# Shaping a nanobody interface against an SgcJ/EcaC family oxidoreductase

The target, a bacterial SgcJ/EcaC family oxidoreductase: MSETKEAGVRAAIQAFHKAFDDGFTGPAEYATEDWNHINPYGGRDRGREATLKTVRQVHQTFLKGTTDTIEDMDIRFATTDVAVATVISVMSPFTSPDGVKHGVERHIRTFVVTKRGDRWLIMQDHNTTIVDLSR

The starting nanobody: EVQLVESGGGLVQPGGSLRLSCAASGFNVSNLDASWVRQAPGKGLEWVSYISSDSSKINYADSVKGRFTISRDNSKNTLYLQMNSLRAEDTASYYCARFPRYNPYKAVWGQGTLVTVSS

Backbone model:
């Protein structure tokens, strides 16, 4: 039954979003050492250490106090040890450094989650801001 | 040793003026956008003003519009904030940031300069 491995993948992704809301102050135990992080502007950090340096800075500055709440999570397994998850989340308002005010935004994020020993760990995340051009 | 250093803060009476400077060293800022941000005691960051790398786009927060003027001198790697008609609510630490337009996650931040507006 896949519920146990699905629970492990959900736990890693939930830990990521908890870390987001806490400003990424912890050691990122939900992620691999070689974690790649792609932000909504297309910037990429390679490695857990580089990712934490970048995300901590933005969460101490223009993203301080923001939350990113999971709205939907779809998990599929590419192999017994690799999952690809698609998460839609709702981010609280912020003002970016150029002065643009962002209201509540929806984001869609792909997570690649891999099993390492008994734990499921995020090895990559890629975030895209959902833009509604029809309105 | 990439650095942004703010200066020009201090104590000023309401209605007074100050000019803040933000000097960059160790990197070229000519292609970077810039902003001033402030943090009042016990409060979060508040964006104040923005100027694009070529100075063609300038924005202000409503709370400072008409009183503050942002400018830059790329030949001196320096950003300025002229603050006129200061009010007690302008009391804050003022920080400058320099960033690529298309990746603000890579902003360089200064350490701040304190402005106190008090009778």
């Amino acid at each position: 039954m896949s519920e146990t491995k699905e629970a492990g993948v959900r736990a890693a992704i939930q830990a990521f979003h908890k870390a987001f809301d806490d400003g990424f102050t912890g050691p990122a135990e939900y992620a691999t050492e070689d974690w790649n992080h792609i932000n909504p502007y297309g910037g990429r950090d390679r490695g857990r250490e580089a990712t934490l340096k970048t995300v901590r800075q933005v969460h101490q500055t223009f993203l301080k106090g923001t939350t990113d709440t999971i709205e939907d999570m779809d998990i599929r397994f590419a192999t017994t040890d690799v999952a690809v998850a698609t998460v839609i989340s709702v981010m609280s308002p912020f003002t970016s450094p150029d002065g643009v005010k962002h209201g509540v935004e929806r984001h869609i994020r792909t997570f690649v989650v891999t099993k390492r020993g008994d734990r499921w760990l995020i090895m990559q995340d890629h975030n895209t801001t959902i833009v509604d051009l029809s309105r | 040793e990439v650095q942004l250093v703010e200066s020009g803060g201090g104590l000023v009476q309401p209605g007074g003026s100050l000019r803040l400077s933000c000097a960059a060293s160790g990197f070229n800022v000519s292609n970077l956008d810039a902003s001033w941000v402030r943090q009042a005691p016990g409060k979060g960051l508040e964006w104040v003003s923005y100027i694009s790398s070529d100075s063609s786009k300038i924005n202000y927060a409503d709370s400072v519009k008409g009183r503050f003027t942002i400018s830059r001198d790329n030949s001196k790697n320096t950003l300025y904030l002229q603050m006129n008609s200061l009010r007690a609510e302008d009391t804050a630490s003022y920080y400058c940031a320099r960033f690529p337009r298309y990746n603000p996650y890579k902003a360089v931040w200064g350490q701040g300069t304190l402005v106190t507006v008090s009778s």

Residues are numbered sequentially along each chain, not by an antibody scheme. All structures and outcomes here are computed predictions, and none comes from a binding experiment.

The site on the target includes a helix carrying T54, Q57 and V58, followed by the loop residues T61, F62 and L63. Nearby are Y41 and the strand residues N39, G43, R44 and D45. Another stretch, from F94 to G99, presents P97 and D98.

In the starting model, the nanobody's S35 and W47 form hydrogen bonds to the backbone of target P97, and its Y50 lies against target D98. Framework residues L45 and W109 rest on target T61. The third complementarity-determining loop, CDR3, reaches across the site, from its F99 on target P97 to its K106, which pairs with target D45. Each variant is made from the best design so far, called the baseline, and compared with it.

## The CDR3 aromatics at positions 99 and 105

The first variant, N103F+Y105V, has far weaker predicted binding. In the baseline, binder N103 only grazes target N39, Y41 and G43, while the ring of binder Y105 lies against target N39, Y41, T54, V58 and F62. With both replaced, the nanobody cannot be placed reliably on the target. Valine may be too short to stand in for the ring, or phenylalanine too bulky at 103, but the pair does not separate these possibilities.

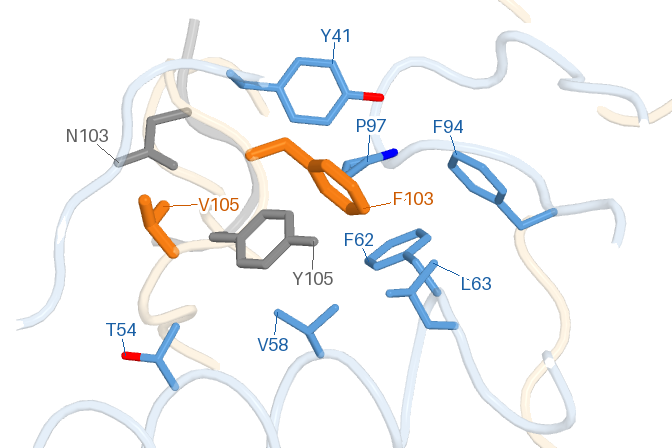
N103F+Y105V near target Y41, V58 and F62, with old side chains in gray, new ones in orange and target residues in blue. In every panel, a dashed line is a polar contact in that particular model; the description keeps to bonds found in a majority of the models.

F99Y+Y105N is predicted to be severely damaging. It adds a hydroxyl to the ring that rests on target P97 and D98, and exchanges the aromatic at 105 for a small amide. Again no dependable binding mode emerges. Both substitutions make a packing side chain more polar, and either could be responsible.

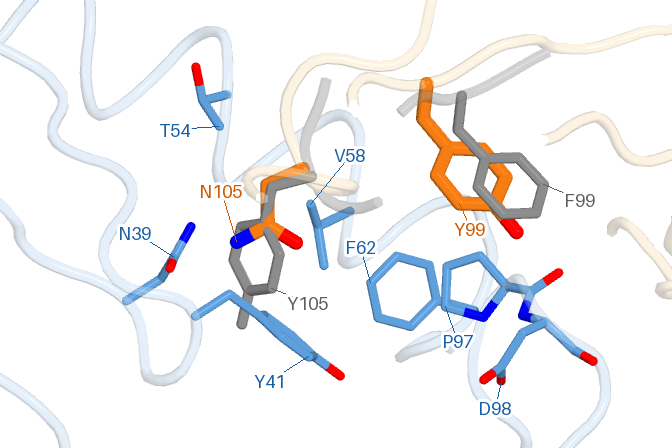
F99Y+Y105N, shown with target Y41, V58, F62, P97 and D98.

With F99R alone, predicted binding is much weaker. Arginine might seem a natural partner for target D98, but the model finds no convincing arrangement of the complex. The original phenylalanine also covers target P97, and aromatic faces stack well against proline rings. A flexible, charged side chain is probably a poor replacement for that surface.

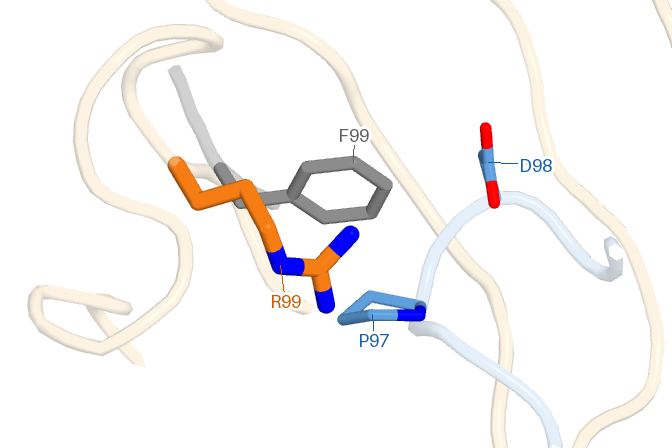
F99R beside target P97 and D98.

F99L is likewise predicted to be very damaging. Leucine keeps the position hydrophobic, yet the nanobody's placement becomes too uncertain to read contacts from. This suggests that the surface at target P97 and D98 calls for the size or flatness of phenylalanine as well as its nonpolar character.

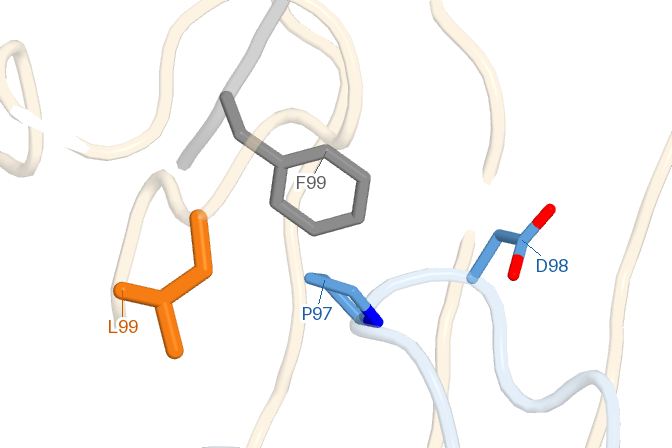
F99L beside target P97 and D98.

Y105A weakens predicted binding, though less drastically than the preceding variants. Where tyrosine spans the space from target N39 and Y41 to the helix, alanine just brushes target T54, Q57 and V58. As a single substitution, it shows that the side chain at 105 contributes in the model, most likely by filling that space.

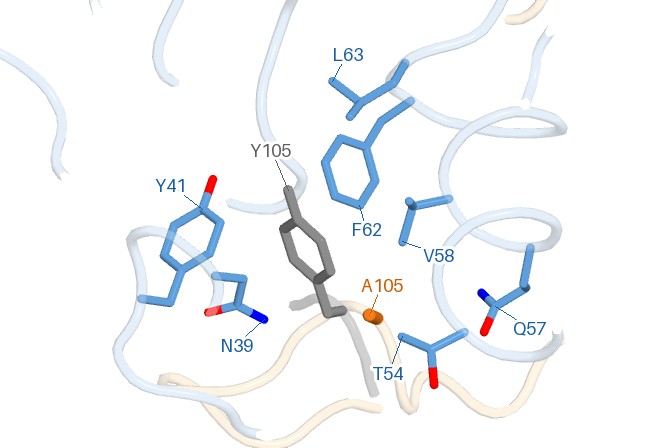
Y105A among target N39, Y41, T54, Q57 and V58.

Y105F+A107I is predicted to be advantageous. Without its hydroxyl, the ring at 105 leaves target N39 and T54 for more hydrophobic surroundings, keeping target Y41, V58 and F62 and adding L63, F94 and P97. Binder A107 offers a backbone hydrogen bond to target Q57, whereas I107 sets its branched side chain against target F62 and P97.

The bond to target Q57 drops out, as does the one from binder W47 to target P97. Added nonpolar packing plausibly outweighs these losses, although neither substitution can be credited alone. Both enter the baseline.

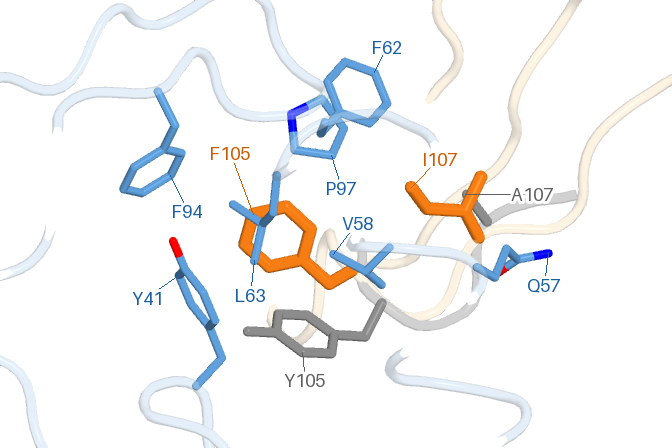
Y105F+A107I with target Y41, V58, F62, L63, F94 and P97.

## The loop facing target N39, Y41 and D45

Predicted binding is far weaker for N103G. In the new baseline, binder N103 forms a hydrogen bond with target N39, and with glycine there the complex has no trustworthy geometry. Glycine removes the bonding group and loosens the backbone, and either effect could unsettle CDR3.

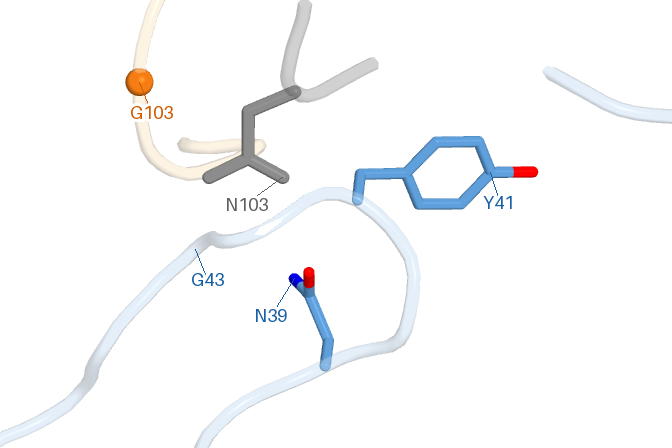
N103G near target N39, Y41 and G43, with the variant laid onto the baseline's pose.

For N103D+K106R, predicted binding is stronger. Aspartate is nearly the same shape as asparagine, and it preserves the hydrogen bond to target N39 while settling against target G43. Binder K106 has no consistent partner in this baseline, but R106 makes a salt bridge with target D45 and a hydrogen bond to the backbone of target R44. The backbone of binder I107 also regains the bond to target Q57.

Arginine's broad guanidinium group is well suited to a carboxylate, which offers one explanation, but the gain belongs to the pair. Both substitutions are carried forward.

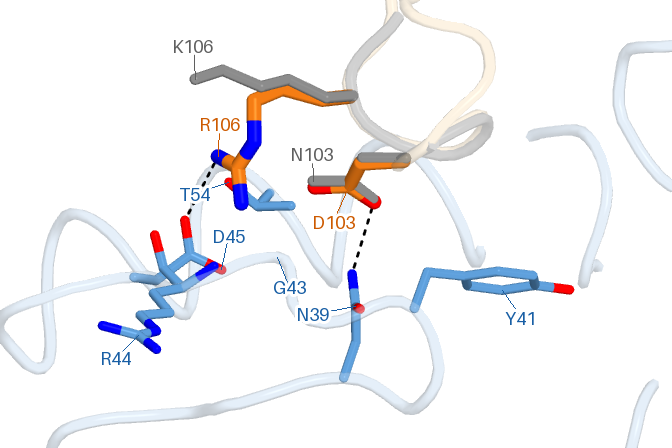
N103D+K106R with target N39, G43, R44 and D45.

P104W is predicted to be advantageous and joins the baseline. Proline touches target Y41 and P97. Tryptophan keeps these neighbors, extends to target V58, F62 and L63, and forms a hydrogen bond with target Y41. An indole combines a wide nonpolar face with a hydrogen bond donor, which appears to suit a hydrophobic patch bordered by tyrosine.

Other contacts adjust around it. Binder F105 moves off target F94 and S96 and onto N39 and T54, binder F99 loses touch with target D98, and binder W47 recovers its bond to the target P97 backbone.

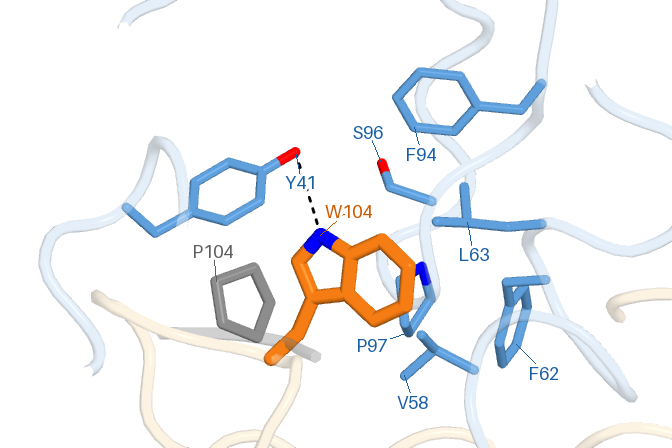
P104W among target Y41, V58, F62, L63 and P97.

F105N makes predicted binding much weaker. Asparagine finds a hydrogen bond to target D45, but of the ring's packing partners, target N39, Y41, T54, V58 and L63, it keeps only T54. The neighboring binder W104 also loses its bond to target Y41 and its contact with target V58 and L63. The phenylalanine thus seems to help position the tryptophan, a role that a new polar contact does not replace.

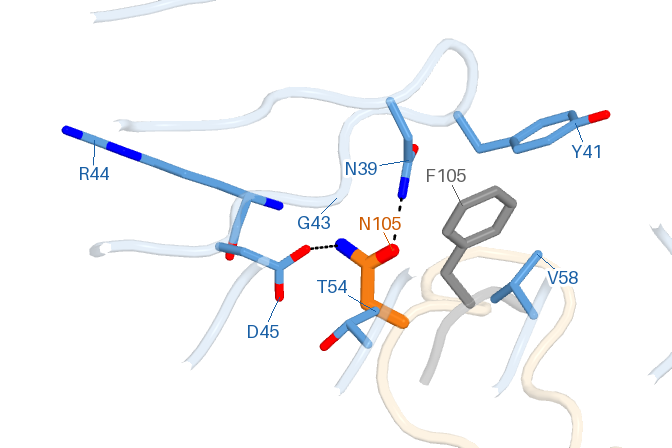
F105N with target N39, Y41, D45, T54 and V58.

D103L is predicted to be highly damaging. Leucine lies against target Y41 and G42, but its side chain cannot make aspartate's hydrogen bond to target N39. Farther along the loop, binder I107 comes away from target P97. Together with the glycine variant, this points to a need for a polar partner for target N39.

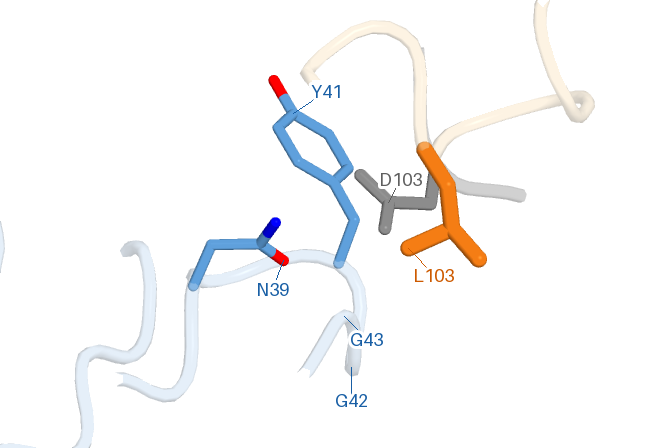
D103L beside target N39, Y41, G42 and G43.

## The flanks and center of the CDR3 contact

Y102R+I107F is predicted to be tolerated, with about the same standing as the baseline, and is not carried forward. Position 102 only skims target Y41, whether it holds tyrosine or arginine. F107 retains the backbone bond to target Q57 and the contact with target F62, and trades target P97 for packing against Q57, V58 and T61.

Meanwhile, binder W109 loses target Q57 and F62, and binder F105 loses target L63. The larger ring may therefore be taking surface that its neighbors would otherwise cover.

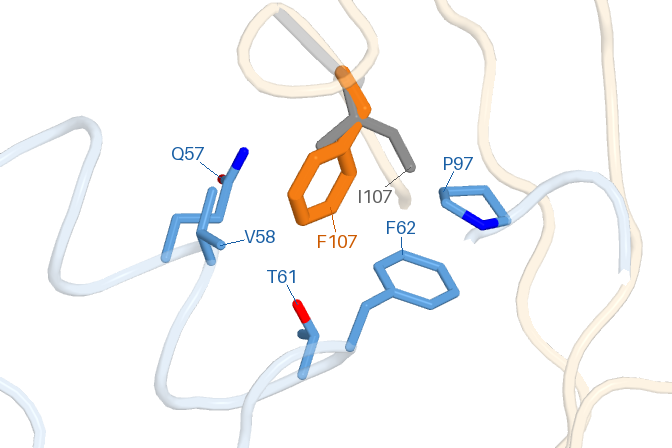
I107F with target Q57, V58, T61, F62 and P97.

With F99M, predicted binding is weaker. Methionine rests on target P97 just as phenylalanine does, so the contacts alone do not explain the difference. The result is consistent with the earlier suggestion that a flat ring suits this proline better than an aliphatic chain.

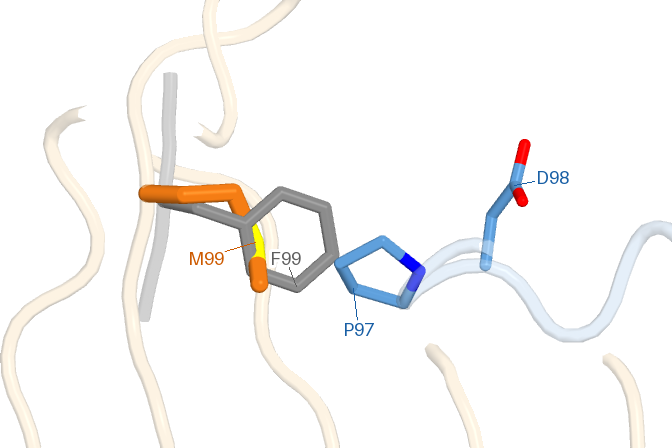
F99M beside target P97 and D98.

F105T+R106H is predicted to be strongly damaging. The nanobody shifts on the target, and T105 ends up against target G43, R44 and D45, away from the helix. Histidine, shorter than arginine and mostly uncharged, loses the salt bridge to target D45 and finds no lasting replacement.

Binder D103 also loses its bond to target N39, and binder W104 loses its bond to target Y41 and its contact with target F62, which binder F99 now touches. The disruption spreads across the loop and cannot be assigned to one substitution.

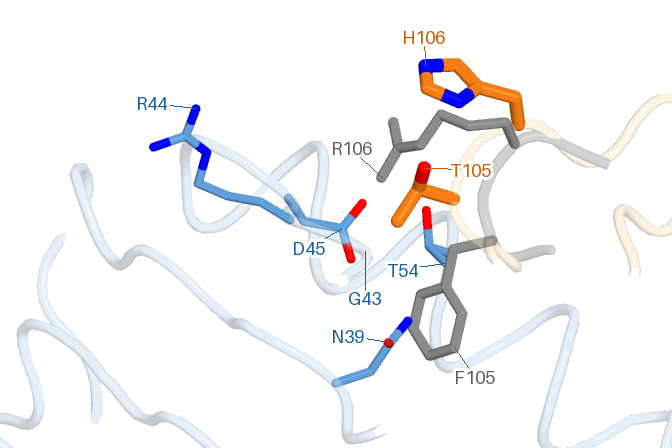
F105T+R106H near target N39, G43, R44, D45 and T54, with the baseline binder laid onto the variant's pose.

Y102R on its own gives stronger predicted binding and becomes part of the baseline. Both side chains make only glancing contact with target Y41, so the interface offers no clear reason. Because Y102R+I107F brings no gain on the same background, I107F probably cancels the benefit in that pair. A neutral double substitution can hide a useful single one.

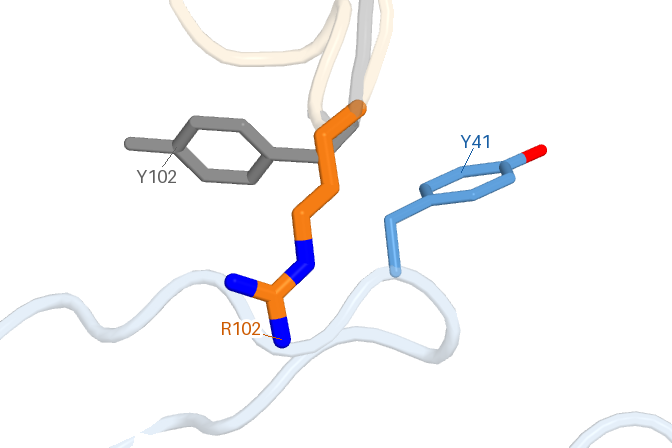
Y102R near target Y41.

Predicted binding is far weaker with F105M. Methionine still reaches target N39, Y41, T54 and V58, losing only L63. That modest change in contacts hardly accounts for so large a drop. A flexible chain may touch the same residues without filling the space as well as a rigid ring.

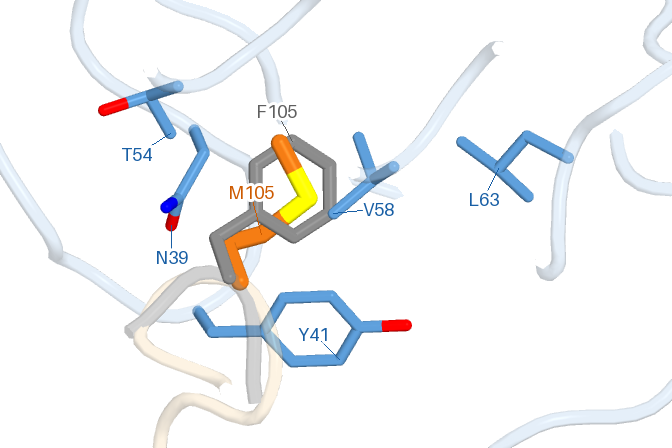
F105M among target N39, Y41, T54, V58 and L63.

## The interface as a whole

The best design overall carries Y102R+N103D+P104W+Y105F+K106R+A107I. Its predicted binding is far stronger than that of the starting nanobody, and its interface is modelled with confidence.

Its sequence: EVQLVESGGGLVQPGGSLRLSCAASGFNVSNLDASWVRQAPGKGLEWVSYISSDSSKINYADSVKGRFTISRDNSKNTLYLQMNSLRAEDTASYYCARFPRRDWFRIVWGQGTLVTVSS

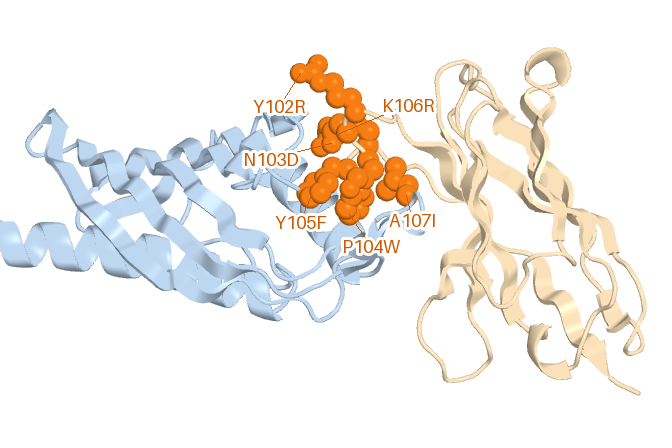
The whole final complex, with the target in pale blue, the binder in pale orange and the side chains that differ from the start as orange spheres.

The predictions favor a binder with an aromatic center. Its W104 and F105 together cover target Y41, V58, F62 and L63, while its F99 and the branched I107 meet target P97. Beside this center, the favored design has a short polar side chain at 103 to bond with target N39 and an arginine at 106 to pair with target D45. Arginine is also preferred at 102, for reasons the contacts leave open. The binder's unchanged S35, L45, W47, Y50 and W109 complete the modelled interface.

The predictions argue against replacing the rings at 99 and 105 with small, polar or flexible side chains, even hydrophobic ones such as methionine. They also disfavor glycine or leucine at 103, and give no reason to enlarge I107 to phenylalanine, whose extra contacts come with losses for its neighbors.